# Editing an antibody against a transcription regulator

The target, a transcription regulator or one domain of it: MEKSESVLAMEKNFKLDPIDPTSRLILYRFVTLIEQRGQSISSFCTLASVDPLPIIDLMTEENVTRFPIELLPALCSGLGISVRDFFDFPPYNEVEK

The starting antibody Fv, with heavy (HC) and light (LC) chains each numbered sequentially: VH: EVKLVESGGGLVKLGGSLKLSCAASGFTSIAATMSWVRQTPEKRLELVAAIDLLMGITYYPDTVKGLFTISRDNAKNTLYLQMSRLKSEDTALYYCTRFQLPLSPDDKGGYWGQGTSVTVSS VL: DIVLTQSTSSLSASLGDRVTITCRASQDISKFLSWYQQRPDGTVKLLIYYASNLESGVPSRFSGSGSGTDYSLTITNLEQEDIATYFCQQYLDRVRFTFGGGTKLEIK

Folding the sequences together gives this model.
Amino acid sequence: MEKSESVLAMEKNFKLDPIDPTSRLILYRFVTLIEQRGQSISSFCTLASVDPLPIIDLMTEENVTRFPIELLPALCSGLGISVRDFFDFPPYNEVEK
Amino acid sequence: EVKLVESGGGLVKLGGSLKLSCAASGFTSIAATMSWVRQTPEKRLELVAAIDLLMGITYYPDTVKGLFTISRDNAKNTLYLQMSRLKSEDTALYYCTRFQLPLSPDDKGGYWGQGTSVTVSS
Amino acid sequence: DIVLTQSTSSLSASLGDRVTITCRASQDISKFLSWYQQRPDGTVKLLIYYASNLESGVPSRFSGSGSGTDYSLTITNLEQEDIATYFCQQYLDRVRFTFGGGTKLEIK
Repeated sequence: MEKSESVLAMEKNFKLDPIDPTSRLILYRFVTLIEQRGQSISSFCTLASVDPLPIIDLMTEENVTRFPIELLPALCSGLGISVRDFFDFPPYNEVEK
Repeated sequence: EVKLVESGGGLVKLGGSLKLSCAASGFTSIAATMSWVRQTPEKRLELVAAIDLLMGITYYPDTVKGLFTISRDNAKNTLYLQMSRLKSEDTALYYCTRFQLPLSPDDKGGYWGQGTSVTVSS
Repeated sequence: DIVLTQSTSSLSASLGDRVTITCRASQDISKFLSWYQQRPDGTVKLLIYYASNLESGVPSRFSGSGSGTDYSLTITNLEQEDIATYFCQQYLDRVRFTFGGGTKLEIK
């Protein structure tokens, strides 16, 4: 696996790849849950004491990063749900057969 | 500055096909849903196709499934509705709509175009 | 599909009045309900989302309320520009939404 050259190419002046499929799915869940609160992204993040910029960047086609998973506990606290409840959607709430 | 503009409506014969376009300008977020909503002559609003821009998830009601296809061209920021085997009940004013989670309290979440008229003649 | 019923299809009121338009859902939609104004020229504008949140730029004389299956839009101090048809819309699923039948508001 060639990691260091790929990282350097990304830093140099390339547009990054779109967010990875898992981060995109997590972002989709987050947006869906925020619609339940009827708040803007910035207003929600302020109440949750979370920097909104990493999340807003994921929502633009010109900026590609991974979902900042380390922020998820704080985001869930702001949503009034547990991290378990956050993942209560397919494929994460399905039991392997 | 932020707007949706539909085009491509017109008069079409029973069984014909038509492709509607919606030019979306001034939008920067992919965390949105775009759709085609029609208003019948009886003034009822009906969703005929929707697409989530983040995941690409589409939905069609049974009345048009297999007949209408929603698609988009990301490079041109344009949404399309391909309609096939048109029936008289497809006569309506077709709106392009977009709903997005506002980034700030001053931003709007919902947008509708002006509509484009489709008349299916016998 | 989730059916939305606006029991009143047409409503007449006087300038300055308070009116309330209702919308009932066939199942619990957890406040995922929006209100739209369609003016006579066909222009459609979002008024309320998440049952009670005002869209940016909408006058505060518009308000929404409700939960579960029962929702309402209240307009106070009616103005001439409020002549329109008002639609409720549920969006419990982001891509699978439905509309009420509409309530046409006329000013006497």

All structures and binding effects described here are predicted by computer, not measured at the bench.

## The HC loops and their LC neighbours

What happens when HC Gln100 changes to Glu?

Result: Predicted affinity is essentially unchanged. Neither side chain at this CDR3 position makes a lasting contact with the target, so the new negative charge has no obvious partner. The starting design remains the current lead.

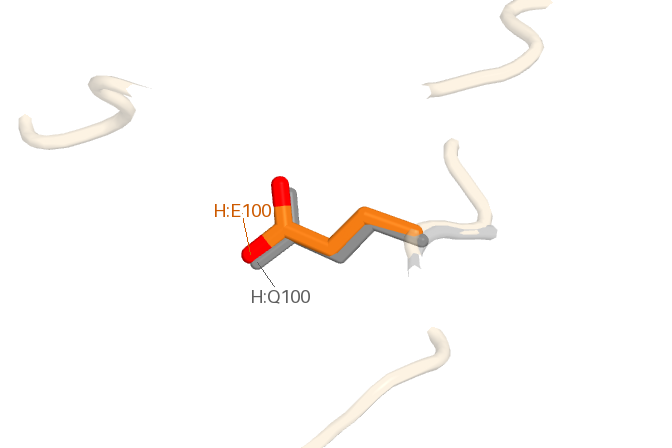
HC Gln100 to Glu, with no target residue close enough to draw; close-ups show old side chains in gray, new ones in orange and target residues in blue. Throughout, dashed lines are the polar contacts of just the one model drawn; the text counts only contacts that most of the models share.

What about HC Ser29 to Phe, HC Leu54 to Gly and LC Arg94 to Thr together?

Result: Predicted affinity decreases sharply, and the variant has no reliable docking position. In the current lead, HC Ser29 only grazes target Met59, but HC Leu54 nestles against target Arg24, Leu27 and Tyr28, and LC Arg94 forms a salt bridge with target Glu35. Losing both a hydrophobic side chain and a charge pair could explain the drop.

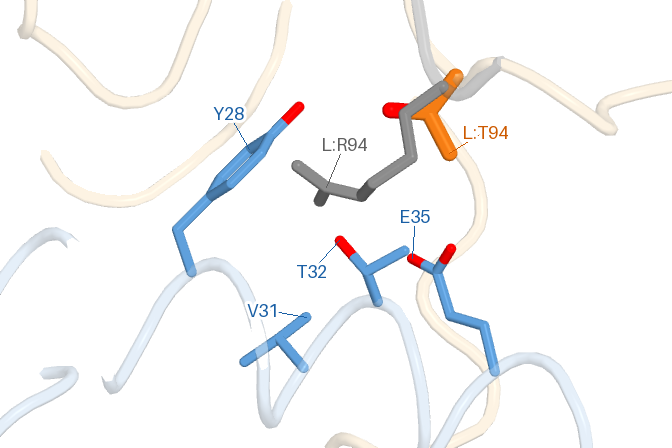
LC Arg94 to Thr, overlaid on the earlier pose with target Tyr28, Val31, Thr32 and Glu35.

How does the antibody take HC Ala31 to Phe, HC Pro102 to Leu and HC Ser104 to Gly?

Result: The set is predicted to be very harmful, leaving the binding mode uncertain. HC Ala31 normally touches target Met59, while HC Pro102 rests on target Ser40 and shares a backbone hydrogen bond with target Ile41. Removing proline and adding glycine may loosen that loop, though a bulky Phe beside target Met59 could also be responsible.

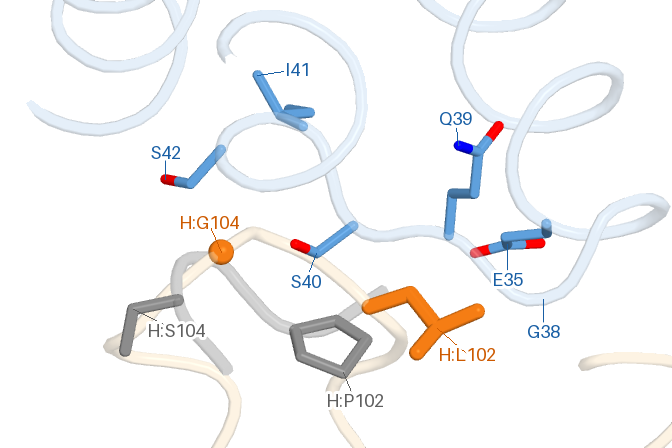
HC Pro102 to Leu and HC Ser104 to Gly, near target Ser40, Ile41 and Ser42.

What follows from HC Asp52 to Trp, HC Pro105 to Thr and LC Tyr50 to Asn?

Result: Predicted affinity falls steeply, and no convincing complex emerges. HC Asp52 sits against target Tyr28, where Trp may be too large. LC Tyr50 covers target Gln36, Arg37 and Gly38 and hydrogen-bonds to the Gln36 backbone, a reach Asn is unlikely to match. HC Pro105 is only marginally in contact.

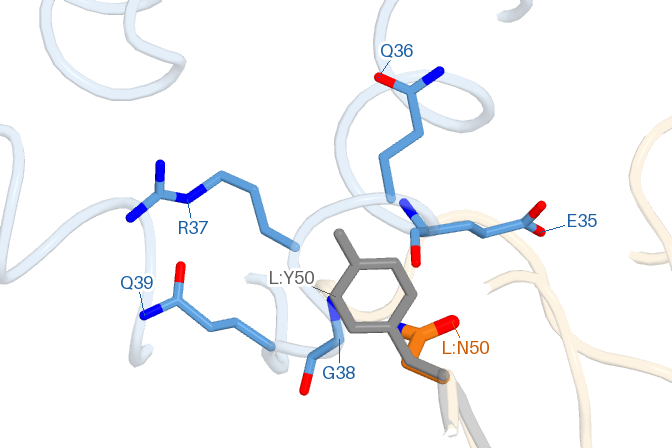
LC Tyr50 to Asn, superimposed on the earlier pose beside target Gln36, Arg37 and Gly38.

## The LC loops

What does LC Leu33 to Phe do?

Result: The edit is predicted to be harmless, but no help. Both hydrophobic side chains stay clear of the target, and the current lead stands.

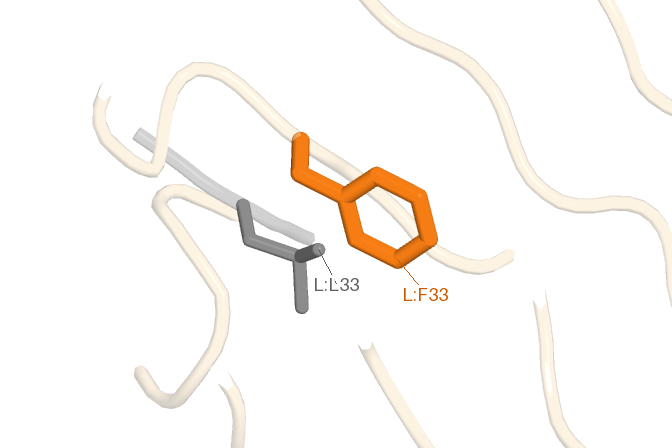
LC Leu33 to Phe, with no target residue near enough to show.

And LC Ser30 to Gly, in the same loop?

Result: Predicted affinity holds steady. The serine has no persistent target contact to lose, and glycine adds none, so the edit is set aside.

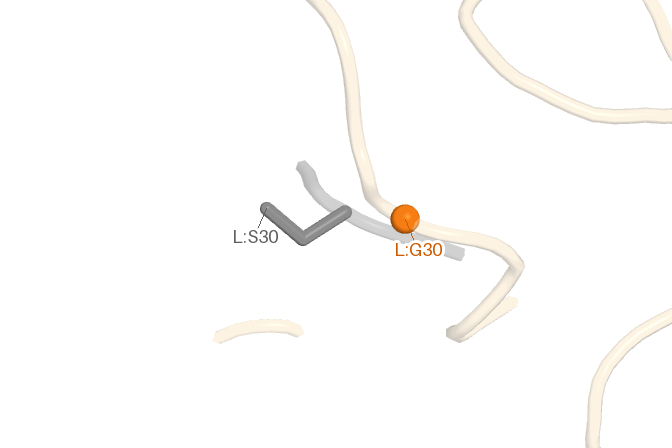
LC Ser30 to Gly, with no target residue within drawing range.

What comes of HC Phe99 to Gln, LC Asn53 to Ser and LC Arg94 to Met?

Result: Predicted affinity stays about level, although the antibody docks differently. HC Gln99 loses the contact Phe made with target Glu35. LC Met94 cannot form the salt bridge to that glutamate and lies against target Arg24 and Tyr28. LC Ser53 hydrogen-bonds to target Glu94, whereas Asn bonded to the backbone of target Gly38. A similar outcome can thus hide a different interface. The current lead is kept.

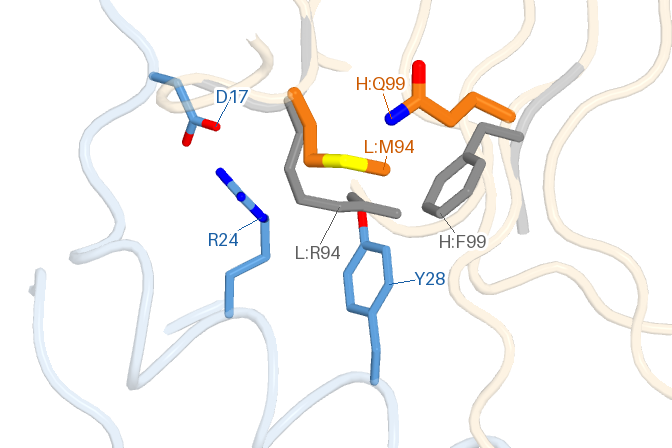
LC Arg94 to Met and HC Phe99 to Gln, with the old binder overlaid on the new pose near target Asp17, Arg24 and Tyr28.

## The edge at target Met59

How does HC Ser29 to Thr fare?

Result: The edit is predicted to be neutral. Threonine turns a glancing contact into a hydrogen bond with the backbone of target Met59, while LC Asn53 stops resting against target Gly38. The new bond brings no net gain, and serine stays.

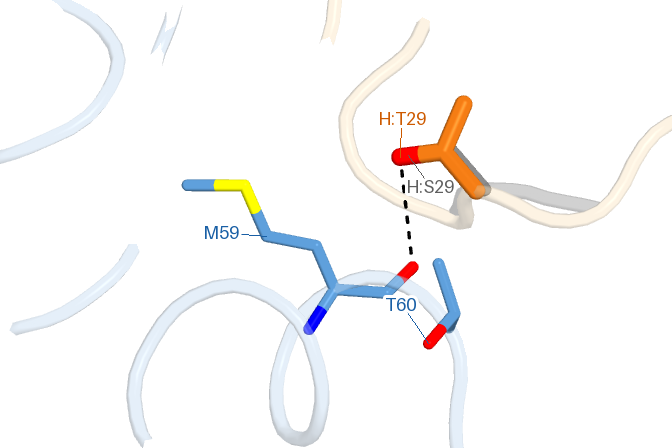
HC Ser29 to Thr beside target Met59 and Thr60.

What about HC Ser29 to Met?

Result: There is little change in predicted affinity. The longer side chain lies against target Met59, but the pose shifts. HC Leu54 loses its backbone hydrogen bond to target Arg24, and LC Tyr50 loses contact with target Arg37 and Gly38. The gain and losses may cancel, and the edit is not kept.

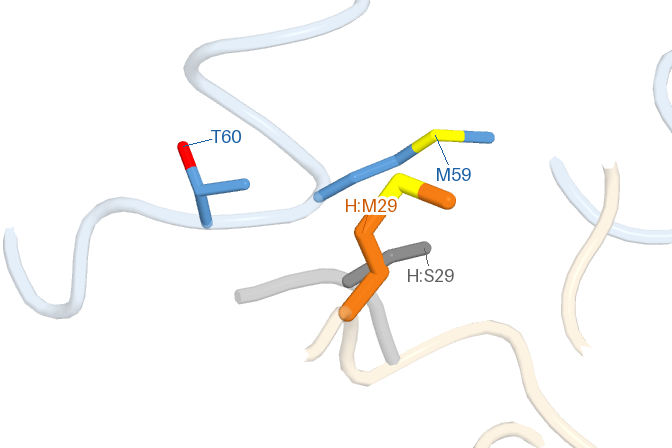
HC Ser29 to Met near target Met59 and Thr60, with the old binder placed on the new pose.

## The surface from target Arg24 to Ser42

What is the effect of HC Leu54 to Val, HC Leu103 to Tyr and HC Ser104 to Gln?

Result: A large decrease in affinity is predicted, with no trustworthy pose. In the current lead, HC Leu103 touches target Ile56 and its backbone hydrogen-bonds to target Ser42, which HC Ser104 just brushes. Larger residues may crowd this close approach, while the shorter HC Val54 may fall short of target Leu27 and Tyr28.

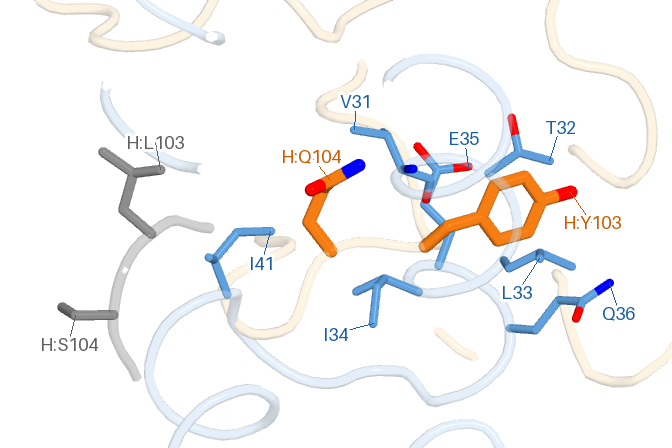
HC Leu103 to Tyr and HC Ser104 to Gln, laid over the earlier pose with target Val31, Ile34, Glu35 and Ile41.

What does LC Asn53 to Gln change?

Result: Predicted affinity is much the same. The longer amide still touches target Gly38 but no longer hydrogen-bonds to its backbone, suggesting that this bond is dispensable. The current lead keeps Asn.

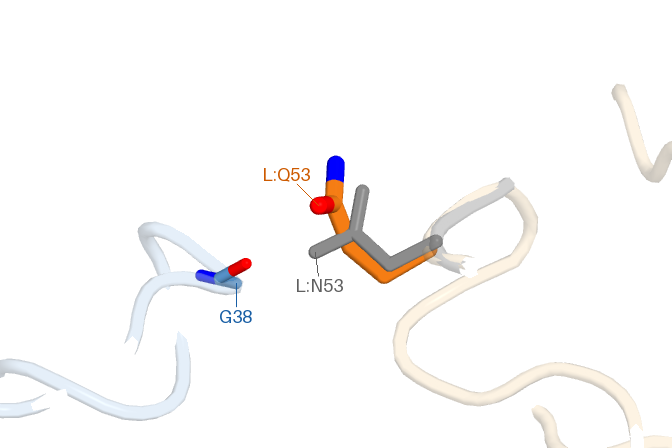
LC Asn53 to Gln at target Gly38, with the old binder superimposed on the new pose.

How do HC Phe99 to Met, LC Phe32 to Ser and LC Arg94 to Tyr work together?

Result: They are predicted to be strongly harmful, and the antibody cannot be placed with confidence. All three original residues meet target Glu35, the phenylalanines through their rings and the arginine through its charge. Changing them together probably strips away too much of what holds that part of the target helix.

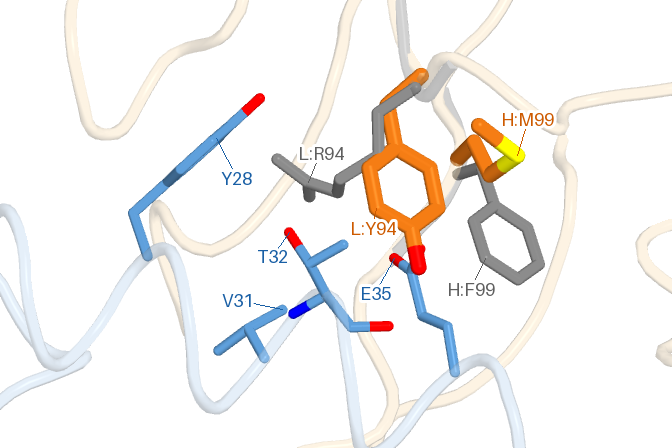
LC Arg94 to Tyr and HC Phe99 to Met, set on the earlier pose near target Tyr28, Thr32 and Glu35.

What happens with HC Asp52 to Leu, HC Leu54 to Val and HC Ser104 to Ala?

Result: Predicted affinity drops a long way, and the docking is unresolved. HC Asp52 and HC Leu54 both border target Tyr28, whereas HC Ser104 hardly reaches the target. Reshaping the fit around that ring is a plausible cause, though no edit here is tested alone.

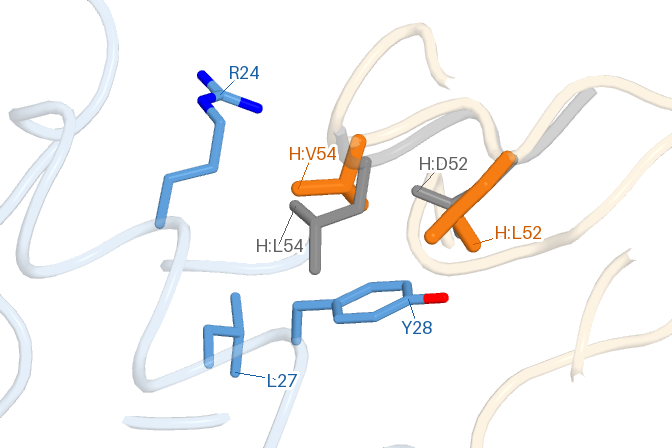
HC Leu54 to Val and HC Asp52 to Leu, overlaid on the earlier pose with target Arg24, Leu27 and Tyr28.

## HC CDR3 and LC CDR1

What does HC Phe99 to Tyr do?

Result: Predicted affinity increases, and this variant becomes the current lead. Tyrosine keeps the ring against target Glu35 and adds a hydroxyl, which may suit such a polar neighbour, although it shows no new hydrogen bond to the target. Elsewhere, contacts with target Gly38, Met59 and Glu61 thin out, so the contacts alone do not explain the gain.

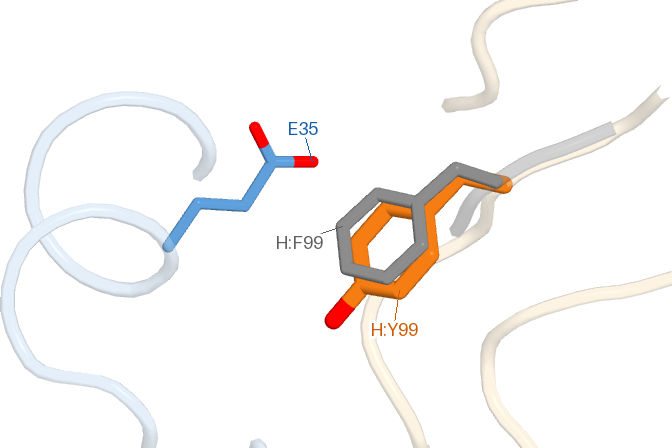
HC Phe99 to Tyr beside target Glu35, with the old binder laid over the new pose.

What about HC Pro105 to Tyr?

Result: The edit is predicted to be harmful and is dropped. Proline only skims target Ser40, Ser42 and Ser43, while tyrosine settles against Ser43. However, HC Leu54 loses its packing with target Arg24, and HC Ile57 with target Tyr28. Replacing a rigid proline with a large ring may disturb how the whole antibody sits.

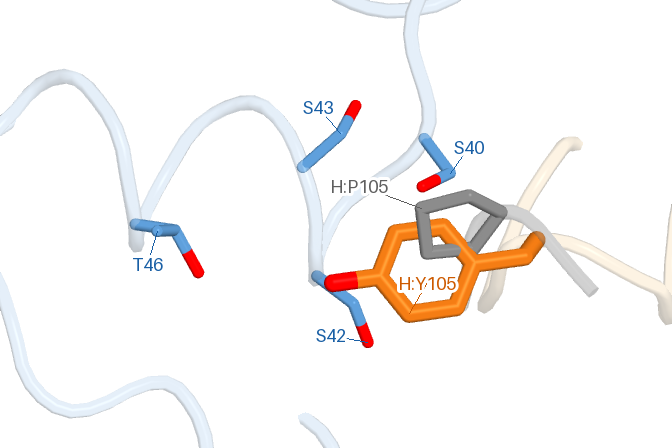
HC Pro105 to Tyr near target Ser40, Ser42, Ser43 and Thr46.

How does LC Leu33 to Phe behave now that HC Tyr99 is in place?

Result: Predicted affinity does not move appreciably. The position still makes no stable target contact with either residue, and the current lead is unchanged.

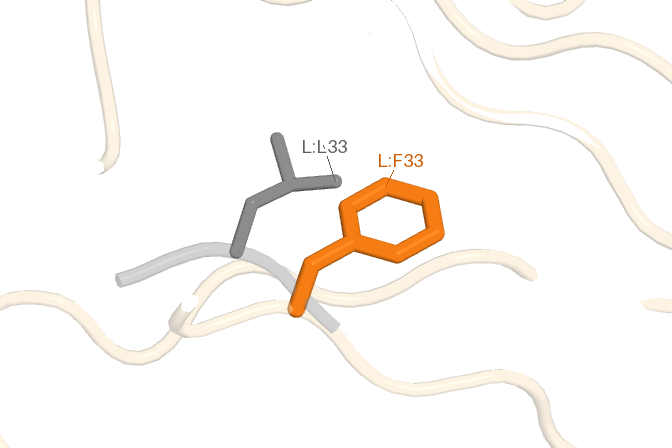
LC Leu33 to Phe, with no target residue close enough to appear.

What comes of combining HC Gln100 to Glu, HC Leu101 to Val and LC Leu33 to Phe?

Result: The combination is predicted to be helpful, and all three edits enter the current lead. HC Val101 touches target Val31, Ile34, Glu35 and Ile41, just as leucine did, while the other two positions stay off the target. The smaller, branched valine may fit this mostly hydrophobic patch better or stiffen the loop. Its companions were each neutral alone, but valine is never tested separately, so the credit belongs to the set.

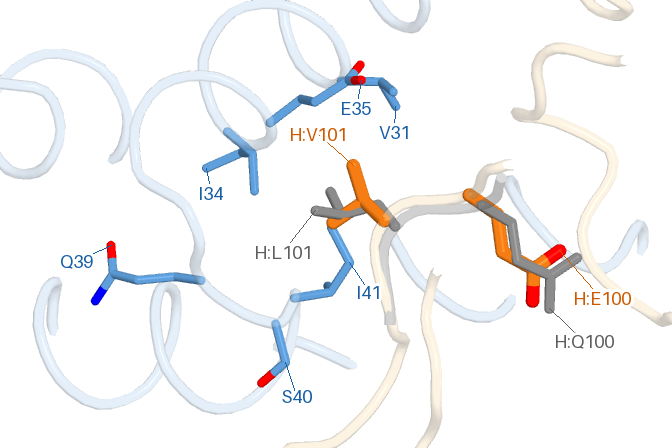
HC Leu101 to Val and HC Gln100 to Glu, near target Val31, Ile34, Glu35 and Ile41.

How do HC Gly109 to Leu, LC Ser30 to Gly and LC Phe32 to Leu affect the current lead?

Result: Predicted affinity rises, and the edits are carried forward. LC Phe32 was by now touching only target Gln36, whereas Leu also reaches Glu35. LC Tyr91 gains contact with that glutamate, and LC Arg94 now lies against target Tyr28 and hydrogen-bonds to it. Meanwhile, HC Tyr99 and HC Val101 let go of target Glu35, and HC Leu54 loses its backbone bond to target Arg24. HC Leu109 and LC Gly30, like their predecessors, do not engage the target. Together, the edits may let the LC settle more closely on the helix.

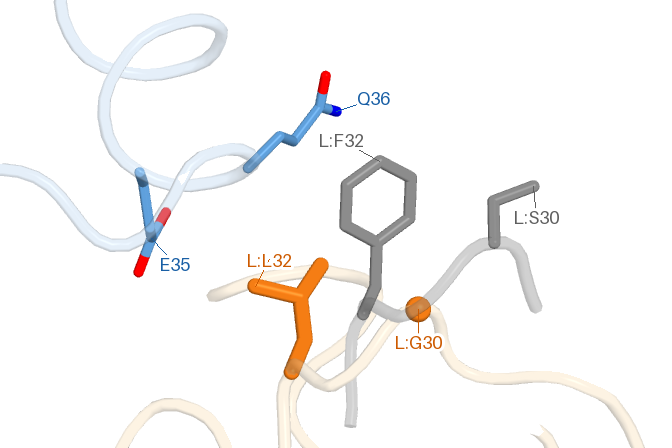
LC Phe32 to Leu and LC Ser30 to Gly, beside target Glu35 and Gln36.

## The whole interface

This variant is the best overall, with a confidently modelled interface and a large increase in predicted affinity over the start. It carries HC Tyr99, Glu100, Val101 and Leu109, and LC Gly30, Leu32 and Phe33.

Its sequence: VH: EVKLVESGGGLVKLGGSLKLSCAASGFTSIAATMSWVRQTPEKRLELVAAIDLLMGITYYPDTVKGLFTISRDNAKNTLYLQMSRLKSEDTALYYCTRYEVPLSPDDKLGYWGQGTSVTVSS VL: DIVLTQSTSSLSASLGDRVTITCRASQDIGKLFSWYQQRPDGTVKLLIYYASNLESGVPSRFSGSGSGTDYSLTITNLEQEDIATYFCQQYLDRVRFTFGGGTKLEIK

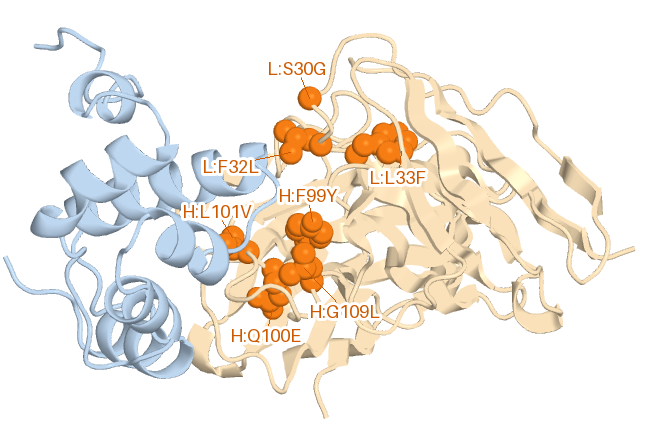
The final complex, with the target in pale blue, the binder in pale orange and side chains that differ from the start as orange spheres.

The predictions favor hydrophobic cover around target Tyr28, supplied by HC Leu54, Met55 and Ile57 next to the small HC Asp52. Further along that helix, they favor a compact aliphatic residue at HC 101 against target Val31, and LC Leu32 and Tyr91 beside target Glu35. The long, positive LC Arg94 links these patches by pairing with target Glu35 and hydrogen-bonding to target Tyr28 and Thr32. At HC 99, Tyr is preferred to Phe, although it ends up without a steady target contact.

Backbone hydrogen bonds hold the surrounding surface: HC Pro102 and Leu103 to target Ile41 and Ser42, HC Ile30 to target Met59, and the LC Tyr50 side chain to the backbone of target Gln36.

The predictions argue against Tyr in place of HC Pro105 and show no benefit from extra contact at HC 29. They also urge caution about shrinking HC Leu54 or LC Tyr50, enlarging HC Asp52, or replacing HC Pro102, HC Leu103 or LC Arg94, though those warnings all come from combined edits. What they favor is keeping this core and making modest changes in size and polarity around target Val31 and Glu35.